# Editing an antibody Fv against a KEOPS Pcc1-like subunit

The target is the KEOPS complex Pcc1-like subunit from Euryarchaeota.

Target sequence: MIKMDRKIKLKIYTPNKDIVYKALKMEIDSAPYKKTSTIFENNEDFLYLQISSKDLSALRGTFNSYMNWLKVIMENLDE

Starting heavy (HC) and light (LC) chains, each numbered sequentially: VH: QVQLQESGPGLVAPSQSLSITCTVSGFSLDDSSVNWVRQPPGKGLEWLGMIIIYDIKAYNSALKSRLSISKDNSKSQVFLKMNSLHTDDTARYYCARRGGDRTDYWGQGTTLTVSS VL: DIVLTQSPASLSASVGETVTITCRASGNVNGLLAWYQQKQGKSPQLLVYSFDDLEDGVPSRFSGSGSGTQYSLKINSLQPEDFGSYYCQHEFLPPWTFGGGTKLEIK

Here is the predicted structure of the unmutated complex.
């Protein structure tokens, strides 16, 4: 059996970096996906997001969740 | 002690607008999200929308054009507004806190009747 | 939108029986599924969150299970106070829809 962690790594560039960080961090911390591990950091130039899992379906689901929250957050901020 | 309490007009005519207020205590609106849920008489629960920090909102897809959620942190209040009311909007309206990883506290609900 | 289909819509059972209510999602909800109990005329009360975590104060005869799109609430050794309606809800991709509900009657 192969138990390899697969990873998705993202750099997110936004003019609203601090707000996007705090809002998405709140949602990441509220959704404790049991089969995935998340690193989310507010770096000087971008937000860094890493999602890891041995389960590809869980990895995709967690990624889709976070992209959906980014969409919600960013749409609210462009007003 | 976390508490939520809804208040609204009770009875409203069709085509008018609704405003329901959720007054919260025991937590900060900066630290938790608030959800709105309704339940028509004898029917199931329907999620209406939510508001989180920085006034970020999400809405029920079918009702989005008629709904507006806002809050006033200084008054510890969240507001649900709905335009163009129909008799089908008759329901009990709840606000509920989502703290951390779960929706753990619900208000008692307030009944709205839309009747000609 | 993710649609949650609960079954059965209604269920009658005797005190002491074990019952299972199911909730099927039209898309993967990645374990972000909650169960609520609602007694007649009362607000919903949280039973289970994150598919299998029991809320504080909820009797251990309640348990949740599932993965992906298939979830269940099990009530062992049914008690008279367990009658009422049960709803699943996902908290994955908004909108955070509810299942249609299951009415549990005790005979």
């Amino acid at each position: 059996m192969i138990k390899m962690d697969r990873k998705i790594k993202l750099k997110i560039y936004t003019p609203n970096k601090d707000i996007v960080y705090k809002a998405l961090k709140m949602e990441i911390d509220s959704a404790p996906y049991k089969k995935t591990s998340t690193i989310f950091e507010n770096n000087e130039d971008f937000l860094y997001l890493q999602i890891s899992s041995k389960d590809l379906s869980a990895l995709r689901g967690t990624f889709n969740s976070y992209m959906n929250w980014l969409k919600v957050i960013m749409e609210n901020l462009d007003e | 002690q976390v508490q939520l309490q809804e208040s609204g007009p009770g009875l409203v005519a069709p085509s008018q607008s609704l405003s329901i207020t959720c007054t919260v205590s025991g937590f900060s609106l900066d630290d938790s999200s608030v959800n709105w849920v309704r339940q028509p008489p004898g029917k199931g629960l329907e999620w209406l929308g939510m508001i989180i920090i920085y006034d970020i909102k999400a809405y029920n897809s079918a009702l989005k054009s008629r709904l507006s959620i806002s809050k006033d942190n200084s008054k510890s209040q969240v507001f649900l507004k709905m335009n163009s009311l129909h008799t089908d909007d008759t329901a009990r309206y709840y606000c509920a806190r989502r703290g951390g990883d779960r929706t753990d506290y619900w208000g008692q609900g307030t009944t709205l009747t839309v009747s000609s | 939108d993710i649609v949650l289909t609960q079954s059965p819509a209604s269920l009658s059972a005797s005190v002491g029986e074990t019952v299972t209510i199911t909730c099927r999602a039209s898309g993967n909800v990645n374990g972000l599924l909650a169960w609520y109990q609602q007694k007649q005329g009362k607000s919903p009360q949280l039973l289970v969150y994150s598919f299998d975590d029991l809320e504080d104060g909820v009797p251990s005869r309640f348990s949740g299970s599932g993965s992906g799109t298939q979830y269940s609430l099990k009530i062992n050794s049914l008690q008279p106070e367990d009658f009422g309606s049960y709803y699943c809800q996902h908290e994955f991709l908004p909108p955070w829809t509810f299942g249609g509900g299951t009415k549990l009657e005790i005979k």

All structures and binding outcomes here are computed, not measured.

## 1. HC Arg98

The edit is proline in place of HC Arg98, a CDR-H3 residue that forms a salt bridge with target Glu27. The expectation is that binding stays about the same, so the parent sequence stands. Proline makes no steady contact, HC Gly100 loses its hydrogen bond to target Ser30, and LC Trp96 leaves target Trp69. These contacts appear dispensable here.

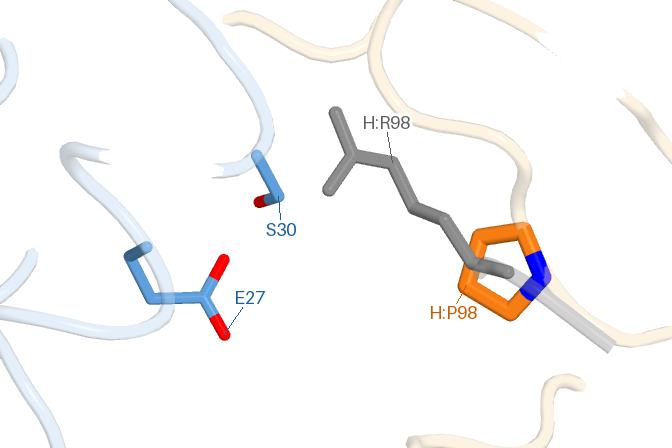
Proline in place of HC Arg98 near target Glu27 and Ser30, with the old side chain gray, the new one orange and target residues blue. Each close-up shows one of several predicted models, with close polar atoms joined by dashes; a bond that most other predictions lack is treated as absent in the text.

## 2. LC Leu93

Valine goes in place of LC Leu93, which rests against target Asn68 from CDR-L3. Predicted affinity is essentially unchanged, and the edit is not kept. Valine still reaches Asn68, and LC Leu32 picks up target Pro32. A shorter hydrophobic side chain seems sufficient.

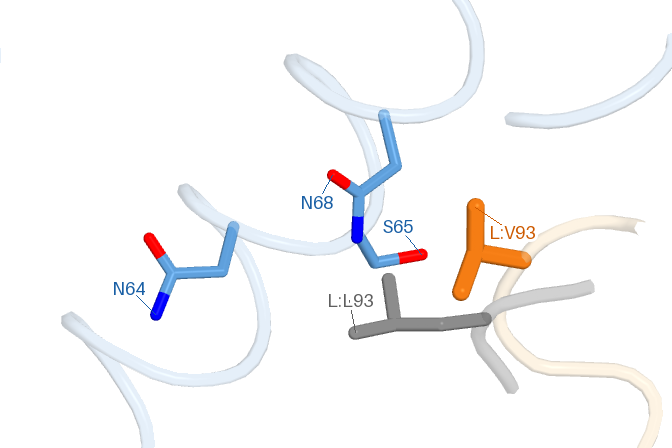
Valine in place of LC Leu93, with target Asn64, Ser65 and Asn68.

## 3. HC Ile56 and LC Asp53

This step puts histidine in place of HC Ile56 and glutamate in place of LC Asp53. The isoleucine, in CDR-H2, lies against target Ile73 and Asn76, while the aspartate, in CDR-L2, pairs with target Lys34. Relative to the parent sequence, the pair is predicted to bind far worse and is dropped. No reliable pose emerges. Glutamate preserves the charge, making the polar histidine the likelier culprit, but the edits are not separated.

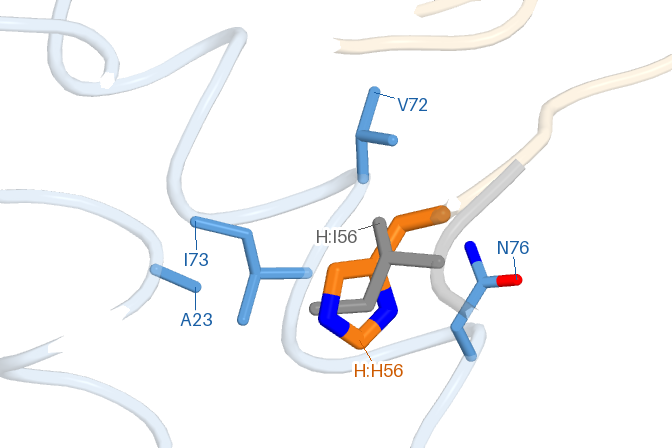
Histidine in place of HC Ile56, with target Ala23, Val72, Ile73 and Asn76.

## 4. HC Gly100

The edit is asparagine in place of HC Gly100, whose backbone hydrogen-bonds to target Ser30 from CDR-H3. The expectation is that binding hardly changes, and glycine stays. Asparagine only grazes target Asp29 and Ser30. As in step 1, losing this hydrogen bond seems to cost little.

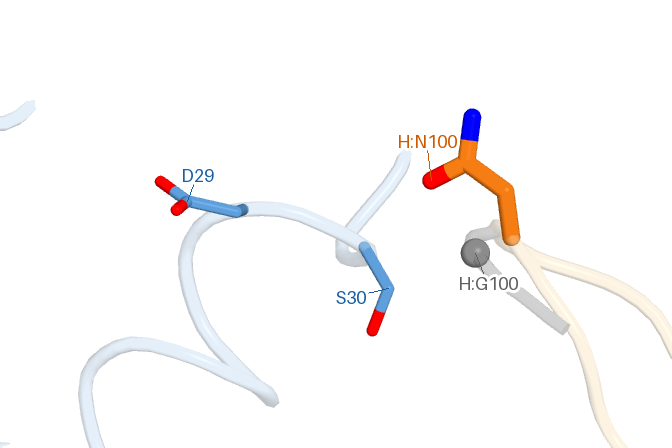
Asparagine in place of HC Gly100, with target Asp29 and Ser30.

## 5. LC Asn30 and LC Asp52

Serine goes in place of LC Asn30, and tryptophan in place of LC Asp52. The asparagine, in CDR-L1, touches target Tyr33 and hydrogen-bonds to target Thr62; the aspartate forms a salt bridge with target Lys34. Predicted affinity falls, and neither edit is kept.

Serine merely brushes target Gly61 and Asn64, and tryptophan finds no stable partner. CDR-L3 also shifts: LC Phe92 trades target Gly61 for Asn64, and LC Pro94 trades target Trp69 for Val72. Either edit could be responsible, since both give up polar contacts.

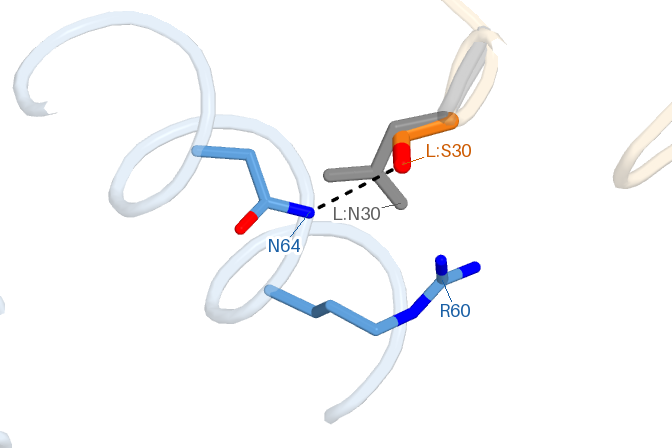
Serine in place of LC Asn30, with target Arg60 and Asn64 and the old binder superimposed on the new pose.

## 6. HC Ile56

This step puts threonine in place of HC Ile56, which contacts target Ile73 and Asn76. Relative to the parent sequence, predicted binding is far weaker, so isoleucine stays. The complex cannot be modelled with confidence. Threonine is branched like isoleucine but smaller and polar, which suggests that this helical surface needs nonpolar bulk.

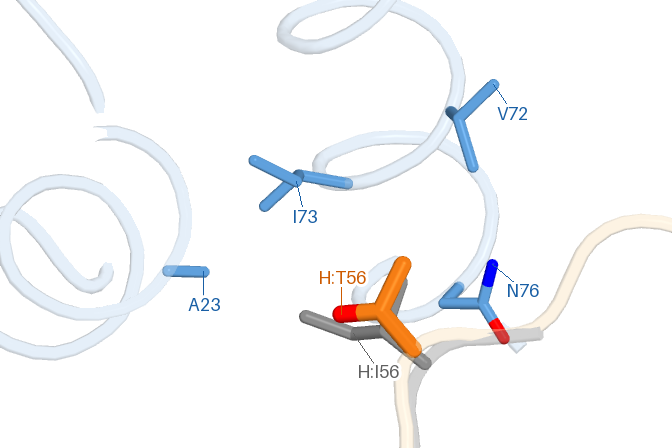
Threonine in place of HC Ile56, with target Ala23, Val72, Ile73 and Asn76.

## 7. LC Ser50

The edit is glycine in place of LC Ser50, a CDR-L2 residue in slight contact with target Lys34. The expectation is that binding remains much the same, and the edit is set aside. Glycine skims target Pro32 and Lys34, and LC Leu32 gains contact with Pro32. The serine hydroxyl apparently contributes little.

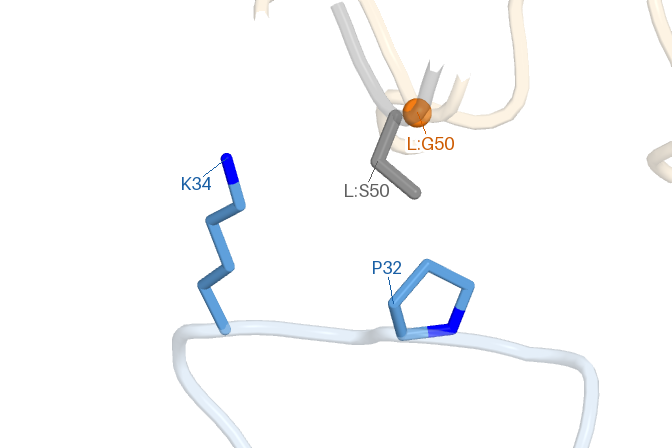
Glycine in place of LC Ser50, with target Pro32 and Lys34.

## 8. LC Ser50

Threonine goes in place of the same LC Ser50, at the fringe of target Lys34. Predicted affinity is about level, so serine stays. Threonine's backbone hydrogen-bonds to Lys34, perhaps only replacing a bond to water. The position seems tolerant of small residues.

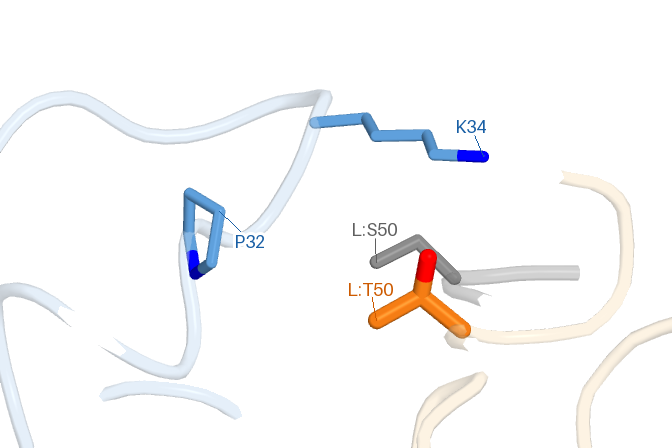
Threonine in place of LC Ser50, with target Pro32 and Lys34.

## 9. HC Gly100

This step puts serine in place of HC Gly100, the backbone partner of target Ser30. Relative to the parent sequence, it is predicted to bind about equally and is not kept. The backbone hydrogen bond survives. With asparagine also tolerated, the loop probably does not depend on glycine's flexibility here.

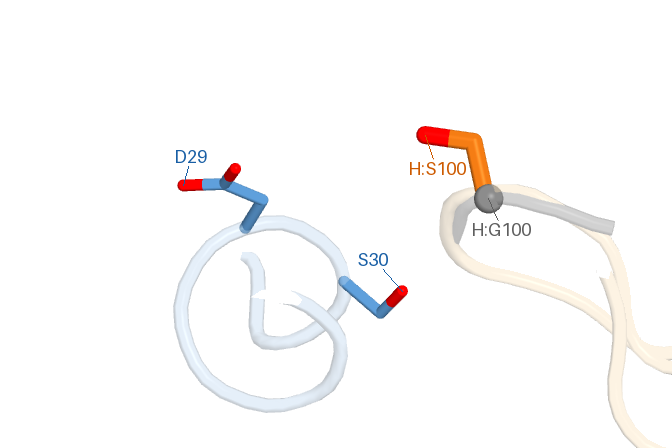
Serine in place of HC Gly100, with target Asp29 and Ser30.

## 10. HC Tyr54 and HC Ile56

The edits, both in CDR-H2, are serine in place of HC Tyr54 and leucine in place of HC Ile56. Tyrosine covers target Ile19 and Lys22, and isoleucine meets target Ile73 and Asn76. The expectation is that the pair weakens binding, and both are dropped. There is no trustworthy pose to inspect. Losing the aromatic ring, changing the branching at position 56, or both could loosen the fit.

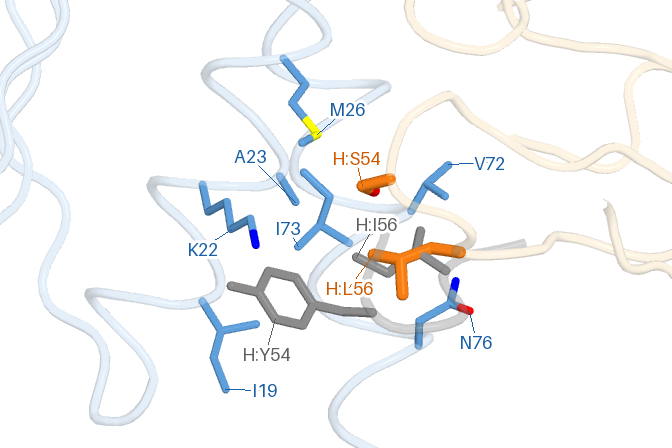
Serine in place of HC Tyr54 and leucine in place of HC Ile56, with target Ile19, Lys22, Ala23, Met26, Val72, Ile73 and Asn76.

## 11. HC Ile53

Aspartate goes in place of HC Ile53, which sits against target Ala23 and Met26 from CDR-H2. Predicted affinity drops sharply, and isoleucine stays. The binder's placement becomes uncertain. A carboxylate on this nonpolar helical patch would probably shed water without compensation.

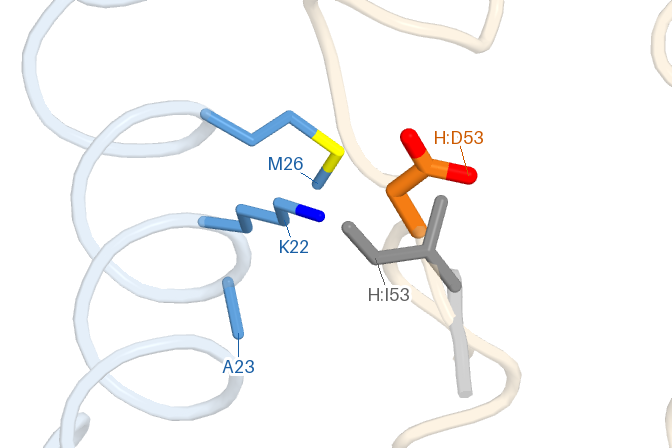
Aspartate in place of HC Ile53, with target Lys22, Ala23 and Met26.

## 12. HC Gly99

This step puts lysine in place of HC Gly99, a CDR-H3 residue with no lasting target contact. Relative to the parent sequence, it is predicted to bind better and becomes the new parent sequence.

Lysine makes no steady contact either. HC Arg98 gains target Trp69, while LC Phe92 leaves target Gly61, meets Asn64 and forms a backbone hydrogen bond to Asn68. LC Asn30 loses target Tyr33, and LC Asp52 loses its salt bridge to target Lys34. The contacts give no clear explanation, though replacing glycine may stiffen the loop.

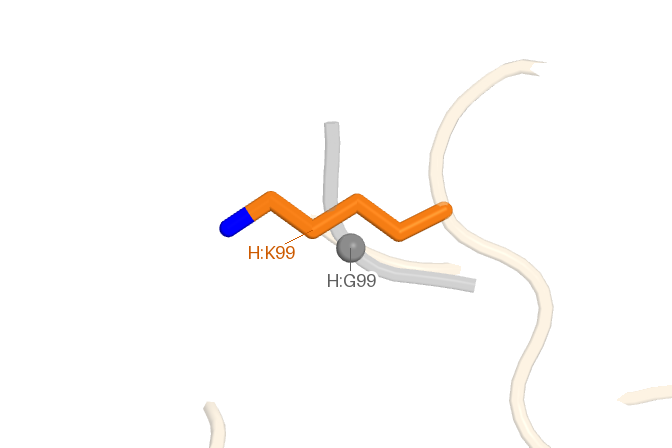
Lysine in place of HC Gly99, with no target residue close enough to draw.

## 13. HC Asp101 and LC Leu32

The edits are asparagine in place of HC Asp101 and alanine in place of LC Leu32. The aspartate, in CDR-H3, touches target Pro32, and the leucine, in CDR-L1, touches target Tyr33. The expectation is that the pair strengthens binding greatly, and both join the parent sequence.

Asparagine hydrogen-bonds to the backbone of target Ser30, while alanine only lightly touches Pro32 and Tyr33. LC Asn30 regains Tyr33, LC Phe51 settles on target Lys34, and the LC Asp52 salt bridge returns. HC Arg98 leaves target Trp69, and LC Phe92 loses its bond to target Asn68. An amide can donate a hydrogen bond where a carboxylate cannot, and alanine may make room for the target loop, but neither edit can be credited alone.

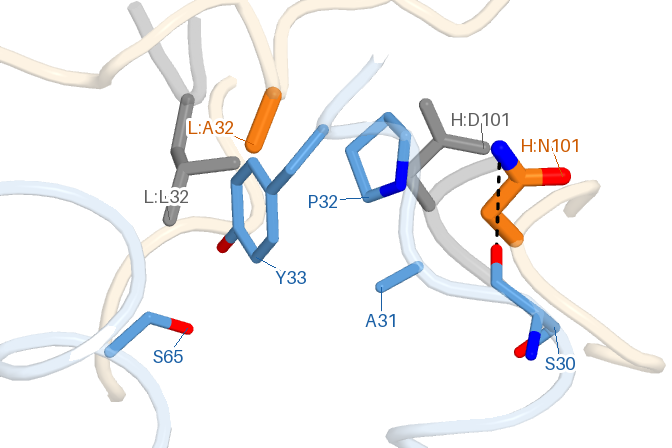
Asparagine in place of HC Asp101 and alanine in place of LC Leu32, with target Ser30, Ala31, Pro32, Tyr33 and Ser65.

## 14. HC Tyr54

Arginine goes in place of HC Tyr54, whose ring lies over target Ile19 and Lys22. Predicted affinity declines, so tyrosine stays. Arginine still meets Ile19 but brings positive charge close to Lys22. Repulsion may add to the loss of the ring, which the serine in step 10 also lacks.

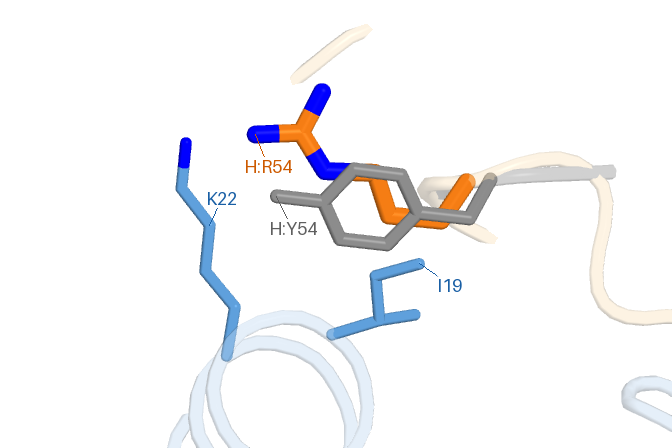
Arginine in place of HC Tyr54, with target Ile19 and Lys22.

## 15. LC Phe92

This step puts tyrosine in place of LC Phe92, which now rests on target Ser65. Relative to the parent sequence, predicted binding improves, and the edit is carried forward. Tyrosine contacts target Tyr33, Gly61 and Ser65 and hydrogen-bonds to the Gly61 backbone, although LC Pro94 loses target Val72. The added hydroxyl likely anchors the ring between the target's loop and helix.

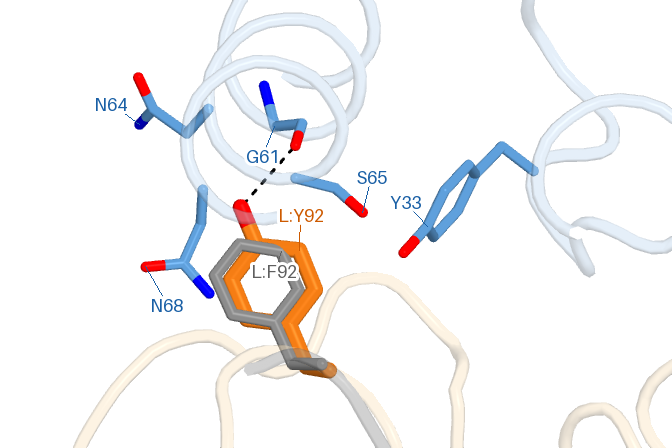
Tyrosine in place of LC Phe92, with target Tyr33, Gly61, Asn64, Ser65 and Asn68.

## 16. LC Asn30

The edit is glutamate in place of LC Asn30, which now lies against target Tyr33 and Gly61. The expectation is that it weakens binding, and it is dropped. Glutamate keeps both contacts, but LC Ser50 loses one with target Pro32. An unpaired charge may be costly here; together with step 5, this hints that asparagine's size and neutrality suit the site.

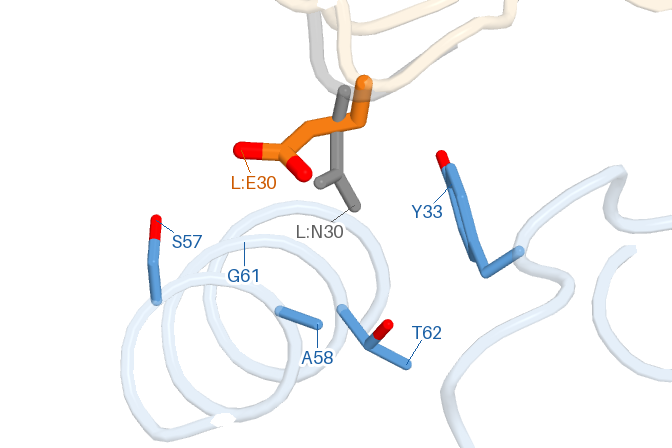
Glutamate in place of LC Asn30, with target Tyr33, Ser57, Ala58, Gly61 and Thr62.

## 17. LC Tyr92

Aspartate goes in place of LC Tyr92, which packs against target Tyr33, Gly61 and Ser65 and bonds to the Gly61 backbone. Predicted affinity falls steeply, and tyrosine stays. Aspartate hydrogen-bonds to Tyr33 and Ser65 and, through its backbone, to target Trp69. LC Asn30 also bonds to Ser65, and LC Pro94 reaches Trp69. These gains apparently cannot offset exchanging a space-filling ring for a small charged group.

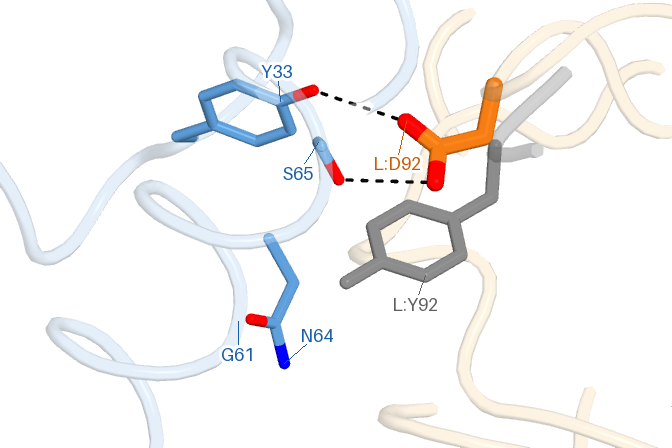
Aspartate in place of LC Tyr92, with target Tyr33, Gly61, Asn64 and Ser65.

## 18. LC Pro94

This step puts isoleucine in place of LC Pro94, a CDR-L3 residue that now just grazes target Asn68. Relative to the parent sequence, it is predicted to bind better and is kept. Isoleucine packs against target Trp69 and Val72, and its backbone hydrogen-bonds to Asn68. The gain plausibly comes from greater hydrophobic reach and from the backbone NH that proline lacks.

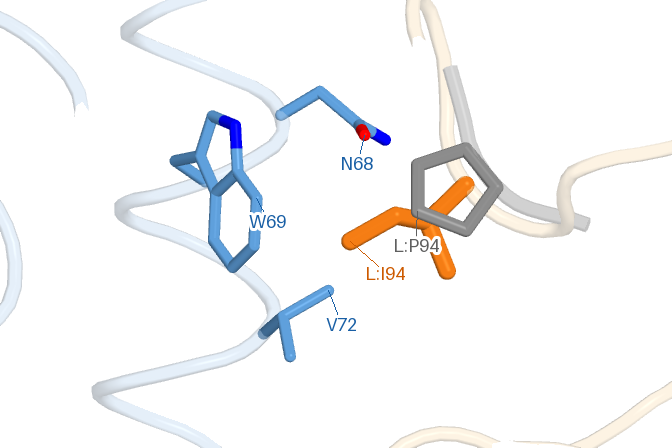
Isoleucine in place of LC Pro94, with target Asn68, Trp69 and Val72.

## What the target wants

The best design carries HC Lys99 and Asn101 with LC Ala32, Tyr92 and Ile94. It is predicted to bind far better than the starting design, with a confidently modelled interface.

Final sequences: VH: QVQLQESGPGLVAPSQSLSITCTVSGFSLDDSSVNWVRQPPGKGLEWLGMIIIYDIKAYNSALKSRLSISKDNSKSQVFLKMNSLHTDDTARYYCARRKGNRTDYWGQGTTLTVSS VL: DIVLTQSPASLSASVGETVTITCRASGNVNGALAWYQQKQGKSPQLLVYSFDDLEDGVPSRFSGSGSGTQYSLKINSLQPEDFGSYYCQHEYLIPWTFGGGTKLEIK

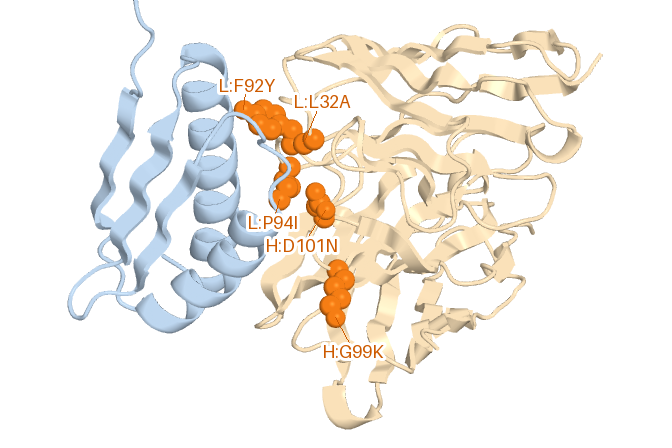
The final complex, with the target pale blue, the binder pale orange and side chains that differ from the start as orange spheres.

The predictions favor hydrophobic coverage of the target's helices. In CDR-H2, that means HC Ile53 on target Ala23 and Met26, HC Tyr54 on target Ile19 and Lys22, and HC Ile56 on target Ile73 and Asn76. In CDR-L3, they favor an aromatic ring at LC 92, best of all tyrosine bonded to target Gly61, and isoleucine at LC 94 on target Trp69 and Val72. HC Met50 and LC Trp96 also contact Trp69 but are never edited.

Around the target's Ser30 to Lys34 stretch, the predictions favor a neutral amide at HC 101 combined with a small residue at LC 32, and asparagine at LC 30. LC Asp52 and Asp53 pair with target Lys34, though neither is tested alone. Lysine at HC 99 seems to help indirectly, while HC 98, HC 100, LC 50 and LC 93 tolerate the edits tried.

The predictions disfavor negative charge at HC 53, LC 30 and LC 92, positive charge at HC 54 beside target Lys22, and polar residues at HC 56. They also argue against trading a well-packed ring for extra hydrogen bonds.